# Side-chain swaps in a nanobody against the ATP synthase epsilon chain

The starting design was a 122-residue nanobody, modelled against a surface made largely of strands on the epsilon chain of a bacterial ATP synthase. All the structures and binding outcomes here were computed, and none was measured.

Target sequence: MAEAKKTIHLELITPSEIAIHRDVYSIIAPGIDGYLGILPGHTNLITSLKPGKLILKFGEEEKVLRIGSGYLEVTPAQVILLTEFVKVSEEEREEMEKWAIEYEPHE

Starting nanobody: QVQLVESGGGLVQPGGSLRLSCAASGFTISFYVMTWVRQAPGKGPEWIADISLSGLTIRDDSTKGRFTISRDNAKNTLYLQMTSLKPEDTALYYCLAVGWGPGYTSYADEYRGPGTQVTVSS

Predicted complex (target, then binder):
């Protein structure tokens, strides 16, 4: 064990909410040219996403979500992922709702 | 040497059942999210279901009550149990694997099989 694990701050955004606002250890996302693997310290990147699987790692747990088309932006500070929708398993729905931030309708 | 090979397709009557298998070699599926997709002639690919490393599933609503995805990591095999088959289920069915393998790179590993044909017809 060499050091504390670094994380990536993920903002997963749909038209109605910030669906995920969390630190994760890794992201696998469905880029238009193939699945992308994002780890802490990844170089800057902007790319389109196709509908597919989003795989997030939290410690020893991995979560799979189904997302629509969208865009991914990787910066040193965070990863922003815009997508049309997110679908999760029924078993994980309540847990995933804790990660969301709703937009204020009056802004 | 990485390979996914589907089997179990064939000709079946409406109302029938089939169990498709997707056997992996050259890697272990235990570290991969697995997926079934189908594609009918002249149509785009249609997602059916995903199954996580721990066995949780996300299923397309249109086949949810008839198709069940499962995995057996000890046999390195993914399954799709299909029941109450209809002519509109006629398609090439193939599996996908996505995850981080032992040969980690900047891209995630993604593997795809050639598919097995399912034809539902009297």
């Amino acid at each position: 064990m060499a050091e504390a694990k670094k994380t990536i701050h993920l903002e997963l955004i749909t038209p109605s909410e910030i669906a995920i606002h969390r630190d994760v250890y890794s992201i696998i996302a469905p880029g238009i040219d193939g699945y992308l693997g994002i780890l802490p310290g990844h170089t800057n990147l902007i790319t389109s996403l196709k509908p597919g699987k989003l795989i997030l790692k939290f410690g020893e747990e991995e979560k799979v979500l189904r997302i629509g088309s969208g865009y991914l932006e990787v910066t040193p500070a965070q990863v922003i992922l815009l997508t049309e929708f997110v679908k999760v398993s029924e078993e994980e729905r309540e847990e995933m709702e804790k990660w969301a931030i709703e937009y204020e309708p009056h802004e | 040497q990485v390979q996914l090979v589907e089997s179990g397709g064939g000709l079946v009557q409406p109302g029938g059942s089939l169990r498709l298998s997707c056997a992996a070699s050259g890697f272990t599926i235990s570290f991969y999210v697995m997926t079934w997709v189908r594609q009918a002639p002249g149509k785009g690919p249609e997602w059916i279901a995903d199954i996580s490393l721990s066995g949780l599933t996300i299923r397309d609503d249109s086949t949810k009550g008839r198709f069940t995805i499962s995995r057996d990591n000890a046999k390195n095999t993914l399954y799709l149990q299909m029941t109450s088959l209809k002519p509109e289920d006629t398609a090439l069915y193939y599996c996908l694997a996505v995850g981080w393998g032992p040969g980690y790179t900047s891209y995630a590993d993604e593997y795809r099989g050639p598919g097995t044909q399912v034809t539902v017809s009297s």

Residues are numbered sequentially along each chain, without an antibody numbering scheme. The nanobody's V33, T35, D50 and V98 gathered around target K53. On one side, its CDR3 loop laid W100, A108 and E110 over a patch that included target I28, Y35 and L39. On the other, L56 and I58 in CDR2 followed the target from K87 to E92. Salt bridges joined binder D50 to target R66 and binder D61 to target K87.

Each round tested swaps on the baseline, meaning the best design up to that point.

## Round 1: T57P+S106G

Binder T57 in CDR2 grazed target S89, and binder S106 in CDR3 grazed target G37. Engineered into the baseline together, T57P+S106G greatly loosened predicted binding. The variant had no reliable pose and was dropped. Proline restricts a backbone and glycine frees it, so the loops may have changed shape, but neither swap could be blamed individually.

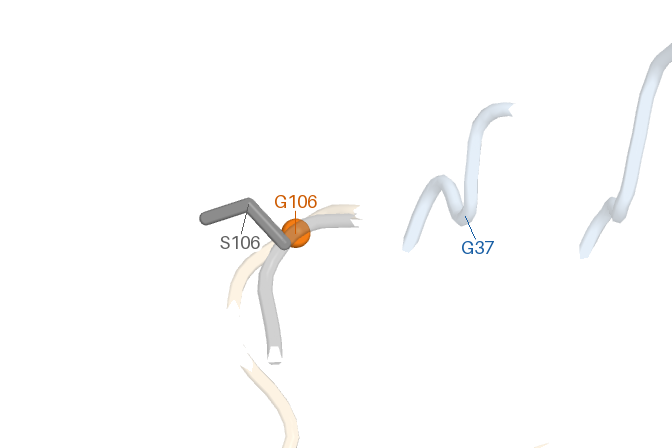
The S106G swap beside target G37, with the old side chain in gray, the new residue in orange and the target in blue. Throughout, dashed lines are the polar contacts of just the one model drawn; only those that persist from model to model count as bonds in the text.

## Round 2: D50A

Binder D50 in CDR2 rested against target K53 and formed the salt bridge with target R66. Should D50A be adopted, the prediction ran, the target would be held far more weakly. No dependable pose emerged. Alanine removed a negative charge from between two positive side chains, which probably explained the loss, and D50 stayed.

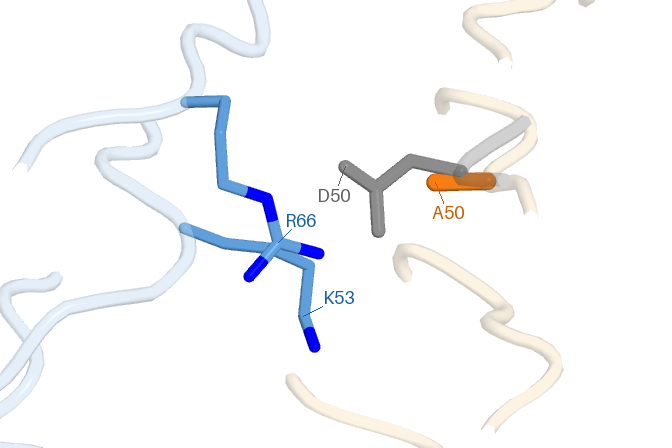
D50A laid onto the baseline pose, with target K53 and R66.

## Round 3: E110F

E110, in the binder's CDR3, lay against target Y35. Owing to E110F, the modelled complex weakened sharply, and the swap was discarded. The variant could not be placed with confidence, so the cause remained uncertain. Phenylalanine can stack with tyrosine, but this site may have needed glutamate's flexibility or charge.

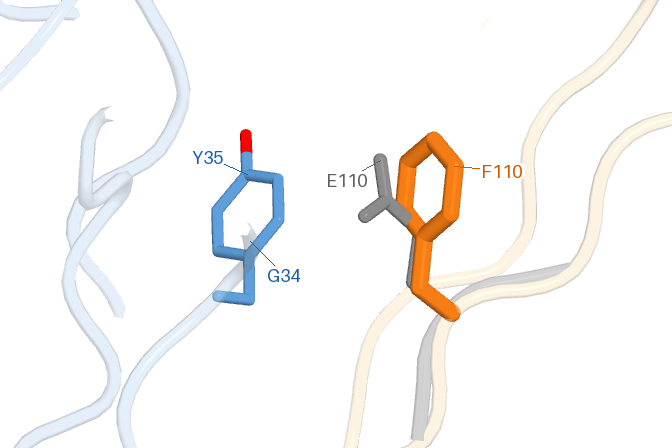
E110F laid onto the baseline pose, with target G34 and Y35.

## Round 4: V98I+G99R

In CDR3, binder V98 nestled among target Y35, K53 and I55, while its neighbor G99 just reached target I28. The computed verdict on V98I+G99R was that it probably made a much worse binder. It gave no trustworthy pose and was set aside. Both swaps added bulk close to the target, making crowding at either position plausible.

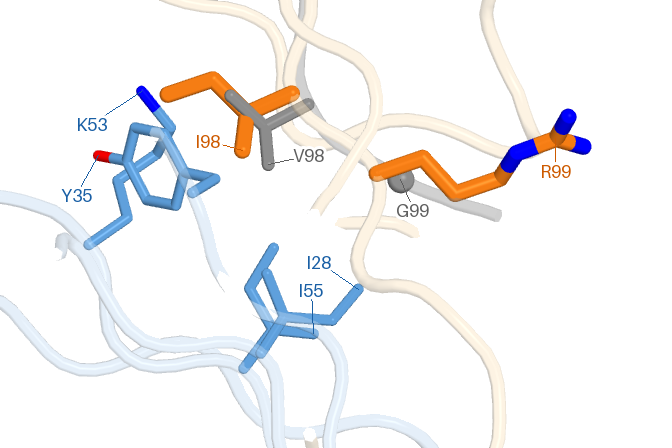
V98I+G99R laid onto the baseline pose, with target I28, Y35, K53 and I55.

## Round 5: L96N

Binder L96, at the base of CDR3, made only glancing contact with target K53. Built into the baseline, L96N tightened predicted binding and was carried forward.

The new asparagine formed a hydrogen bond with target K53. Leucine offers nothing to a lysine's charged tip, whereas asparagine is similar in size and has an oxygen that accepts hydrogen bonds. The lysine had probably gained a more suitable neighbor.

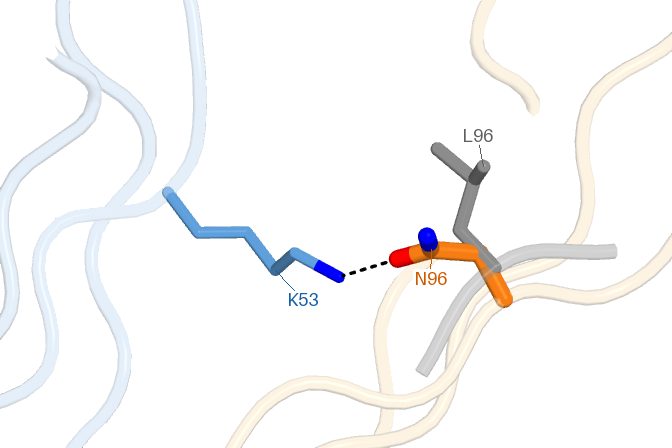
L96N beside target K53.

## Round 6: N96Y

N96Y replaced the binder asparagine that now bonded to target K53. Were it adopted, the target was expected to be held far more weakly. No reliable pose was found, and N96 remained. Tyrosine can also form hydrogen bonds, but its hydroxyl sits beyond a large ring that probably did not fit beside the lysine.

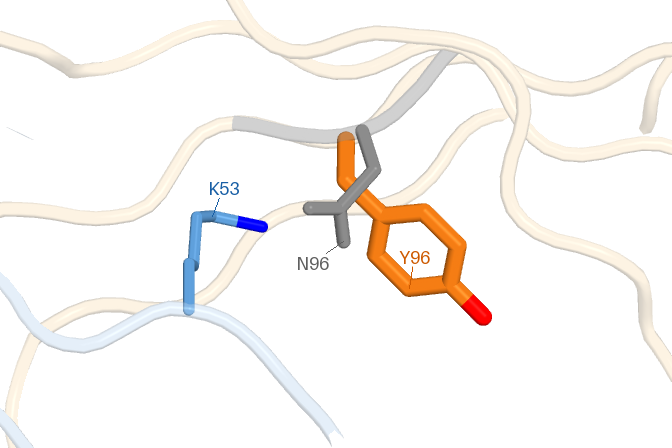
N96Y beside target K53.

## Round 7: T57H

Binder T57 still had only a light touch on target S89. With T57H, the predicted complex became much weaker, so the baseline kept its threonine. The variant lacked a convincing pose, and such a slight original contact did not explain so large a loss.

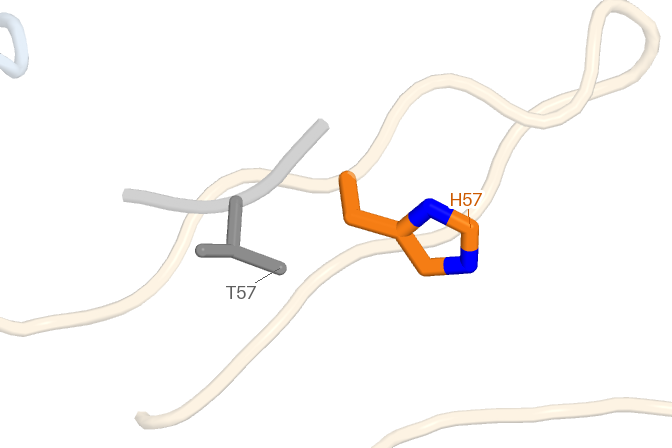
T57H, with no target residue near enough to be drawn.

## Round 8: V98I

V98I came alone this time, adding a carbon to the binder valine seated against target Y35, K53 and I55. The prediction marked it as probably a far worse binder, and it was rejected. Again there was no dependable pose. Isoleucine was thus enough to do harm without G99R, suggesting a closely fitted site.

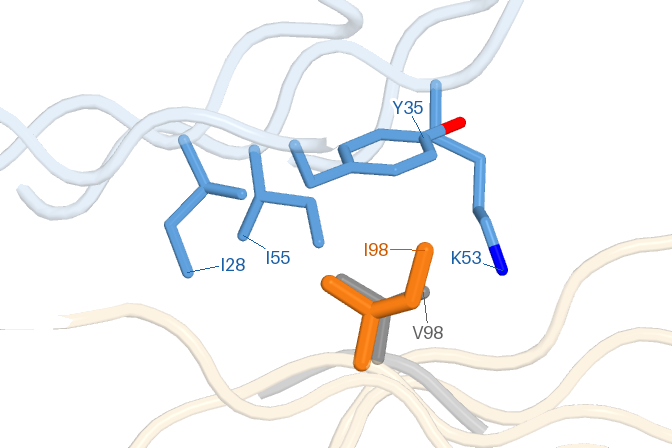
V98I among target I28, Y35, K53 and I55.

## Round 9: S106G

In the baseline carrying L96N, binder S106 shared a backbone-to-backbone hydrogen bond with target G37. Introduced alone, S106G greatly tightened predicted binding and joined the baseline.

That bond, which needs no side chain, survived. Binder Y107 also settled against target G34, and binder R59 regained a backbone hydrogen bond to target K87, although binder W47 lost contact with that lysine. Glycine's flexibility may have let CDR3 lie more comfortably. The loss in round 1 evidently depended on the accompanying proline, the earlier background or both.

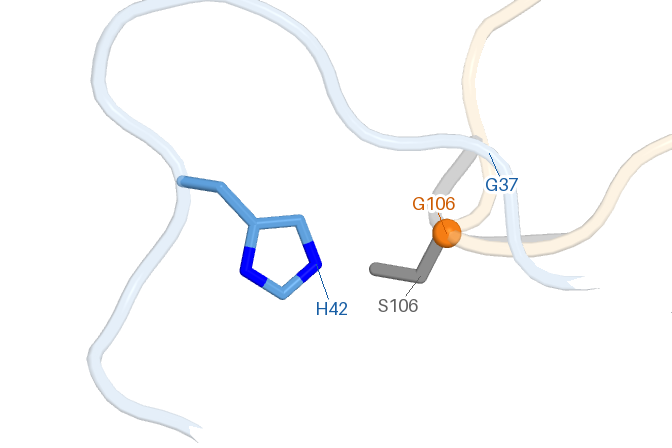
S106G with target G37 and H42.

## Round 10: V98I

V98I was tried on the baseline with G106, where binder V98 still met target Y35, K53 and I55. If it were adopted, the modelled hold on the target would be far weaker, so valine stayed.

This time there was a pose to inspect. Isoleucine kept the same partners, while binder V33 lost contact with target K53 and binder W47 regained target K87. The extra carbon may have disturbed the close fit around target K53.

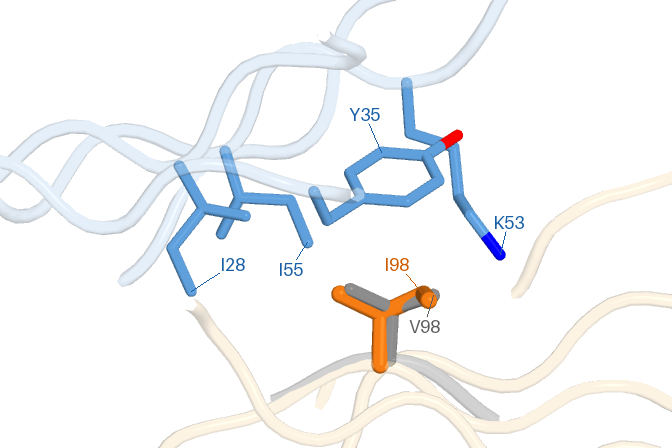
V98I with target I28, Y35, K53 and I55.

## Round 11: Y107S

Binder Y107 in CDR3 leaned on target G34 and L36. After Y107S, the complex was predicted to hold about as well as before, and the baseline was unchanged.

Serine made no lasting target contact. Backbone hydrogen bonds from binder G106 to target G37 and binder A108 to target Y35 disappeared, while binder W100 gained a hydrogen bond to target S26. Either these changes offset each other or the ring contributed little.

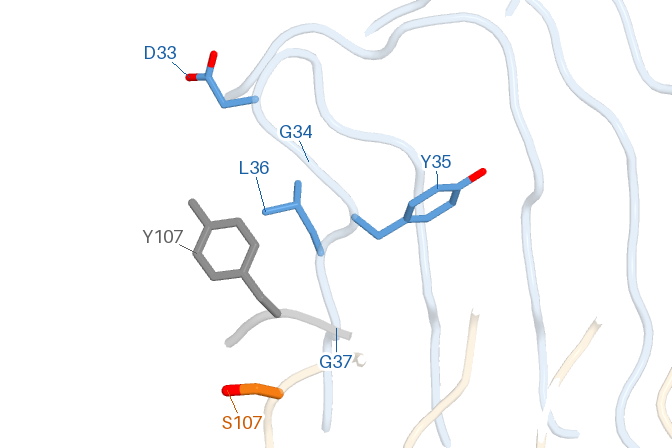
Y107S beside the target stretch from D33 to G37.

## Round 12: Y107P

Y107P exchanged the same binder tyrosine, resting on target G34 and L36, for proline. The computed assessment was a much worse binder, and it was dropped.

Proline had no steady partner. Binder G106 and R59 lost their backbone bonds to target G37 and K87, and binder L56 left target E91, though binder W47 and L53 picked up target K87 and E62. Since serine had been tolerated, the likely trouble was proline's rigid backbone and missing amide hydrogen.

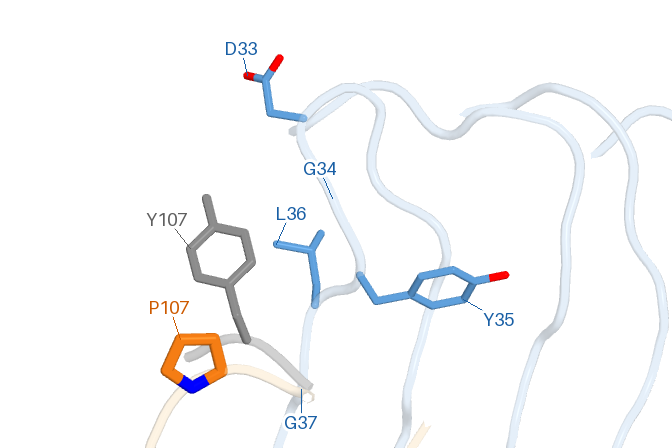
Y107P beside the target stretch from D33 to G37.

## Round 13: F31D+T57P

Binder F31 in CDR1 had no regular contact with the target, and binder T57 skimmed target S89, E90 and E91. Engineered into the baseline, F31D+T57P tightened predicted binding, and both swaps were kept.

D31 likewise made no steady contact, and P57 skimmed the same residues. At target K87, binder W47 regained contact and binder R59 lost its backbone bond. These contacts did not explain the gain. Proline may have steadied CDR2, or aspartate may have suited an exposed position, but neither was tested alone.

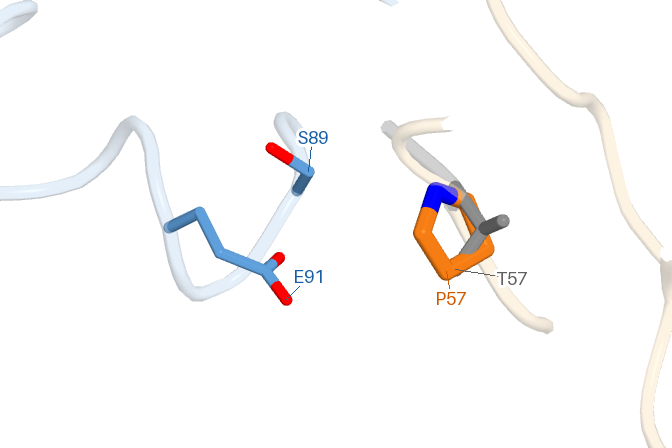
T57P near target S89 and E91.

## Round 14: W100T

Binder W100 in CDR3 spread across target S26, I28, G37 and L39. Should W100T be adopted, the target was predicted to be held more weakly, so tryptophan remained. Threonine only brushed target I28, and binder Y104 lost its packing against target G37. A small side chain probably could not cover this broad, mostly nonpolar patch.

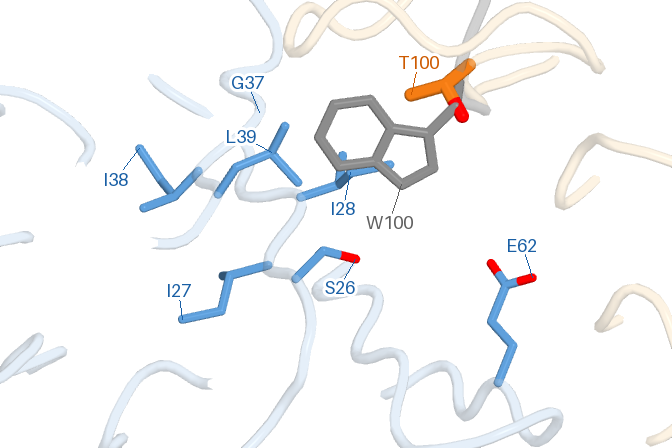
W100T with target residues including S26, I28, G37 and L39.

## Round 15: R59G

Binder R59 in CDR2 had only marginal contact with target K87 in this baseline. Owing to R59G, the modelled complex weakened, and the swap was not kept. Glycine nevertheless made a backbone hydrogen bond to target K87, so the contacts did not account for the result. A floppier CDR2 was one possible cause.

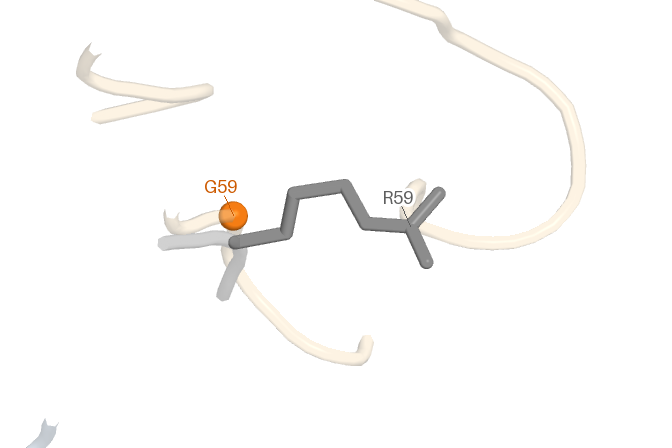
R59G, with no target residue near enough to be drawn.

## Round 16: T35N+S52M

Binder T35 in CDR1 hydrogen-bonded to target K53, and binder S52 in CDR2 lightly touched target V64. T35N+S52M came out of the prediction as probably a far worse binder and was discarded. No reliable pose was available. Asparagine may have misplaced the bond to the lysine, or methionine may have crowded the interface.

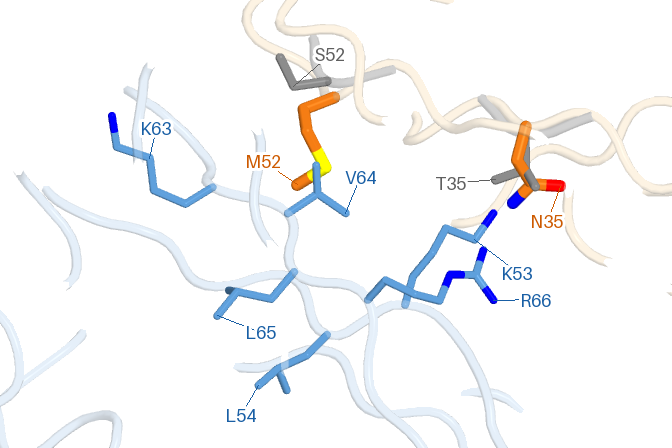
T35N+S52M laid onto the baseline pose, with target residues including K53, V64 and R66.

## Round 17: Y107W

Y107W enlarged the binder ring that lay on target G34 and L36. Placed in the baseline, it left predicted binding about the same, and tyrosine was retained. Tryptophan kept those partners and also reached target D33 and Y35. Together with the serine result, this suggested that side-chain coverage mattered little here.

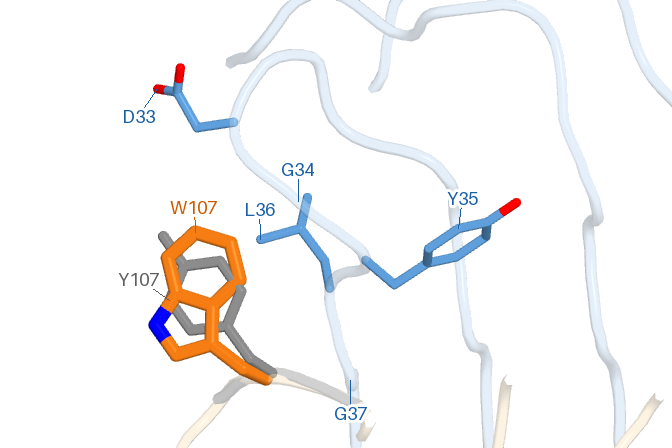
Y107W beside the target stretch from D33 to G37.

## Round 18: T35M+Y107A

This pair replaced binder T35, bonded to target K53, and binder Y107, lying on target G34 and L36. With T35M+Y107A adopted, the expected hold on the target would be far weaker, so neither swap was kept.

The variant had no convincing pose. Methionine, which added bulk and removed a hydroxyl beside the lysine, was the likelier culprit because binder position 107 had accepted a small serine. Neither swap was isolated, however.

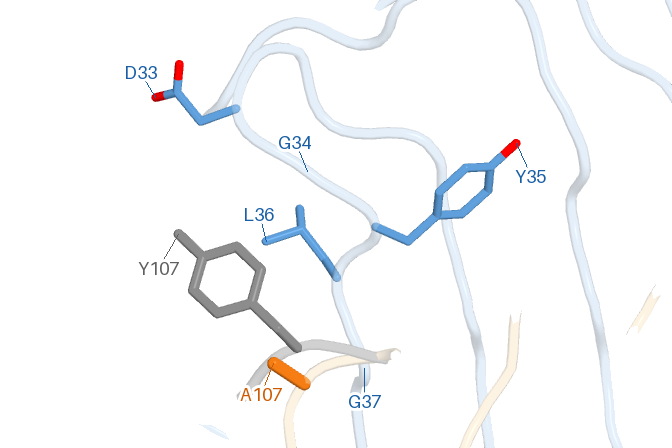
Y107A laid onto the baseline pose, with target D33 to G37.

## Round 19: P57S+G99I

Binder P57 grazed target S89, E90 and E91, and binder G99 just reached target I28. As a result of P57S+G99I, the predicted complex weakened, and the baseline stood.

Serine still brushed target S89 and E91, while isoleucine found no steady partner. Binder V33 and D50 lost their packing against target K53, and binder V98 left target I55. Binder D50 gained target V64, and binder W100 and T105 gained target I38. Either swap could have shifted the loops away from their fit around the lysine.

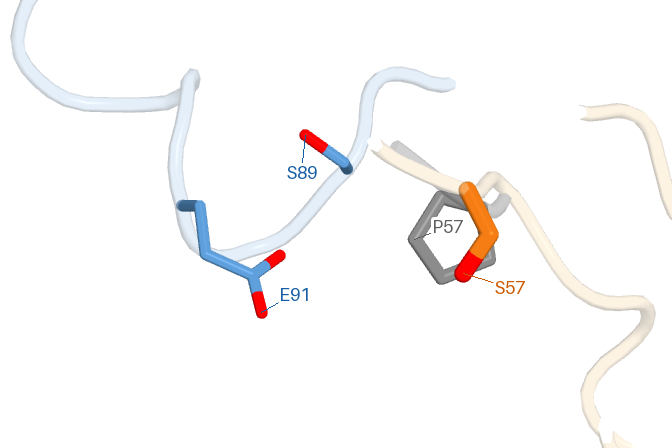
P57S near target S89 and E91.

## The design with F31D+T57P+L96N+S106G

The best design overall was the baseline set in round 13. It was predicted to bind far better than the start, with a confidently modelled interface.

Final nanobody: QVQLVESGGGLVQPGGSLRLSCAASGFTISDYVMTWVRQAPGKGPEWIADISLSGLPIRDDSTKGRFTISRDNAKNTLYLQMTSLKPEDTALYYCNAVGWGPGYTGYADEYRGPGTQVTVSS

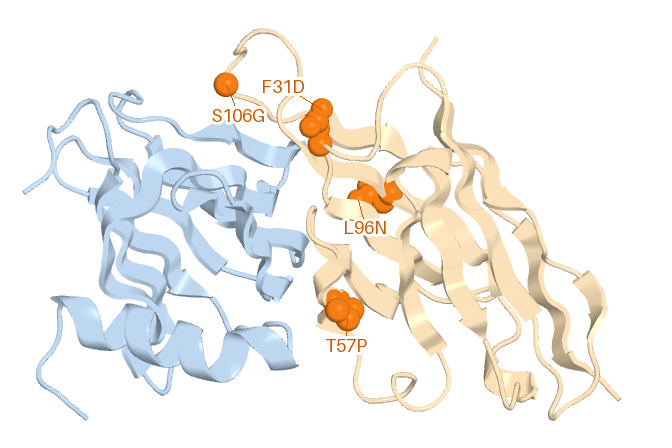
The whole final complex, with the target in pale blue, the binder in pale orange and the side chains that differ from the start as orange spheres.

## What this target wants from a binder

The predictions favored a snug, partly polar setting for target K53. Binder T35 and N96 supplied hydrogen bonds, V33 and V98 supplied compact nonpolar packing, and D50 placed a negative charge beside the lysine while bridging to target R66. Alanine at binder position 50, tyrosine at 96 and even isoleucine at 98 were strongly disfavored. Pairs that altered binder T35 or enlarged G99 also lost ground.

Along CDR3, the predictions preferred a broad tryptophan at 100, glycine at 106 and glutamate over phenylalanine at 110. Binder position 107 accepted serine, tyrosine or tryptophan, but proline there was one to avoid.

On the other flank, the best model packed binder W47, L56 and I58 against the target and paired binder D61 and K64 with target K87 and E90, though none of these was varied. Arginine was favored over glycine at binder position 59, and histidine was disfavored at 57. Proline at 57 was favored only as tested alongside D31, with N96 and G106 already present, so that preference may not carry over to another background.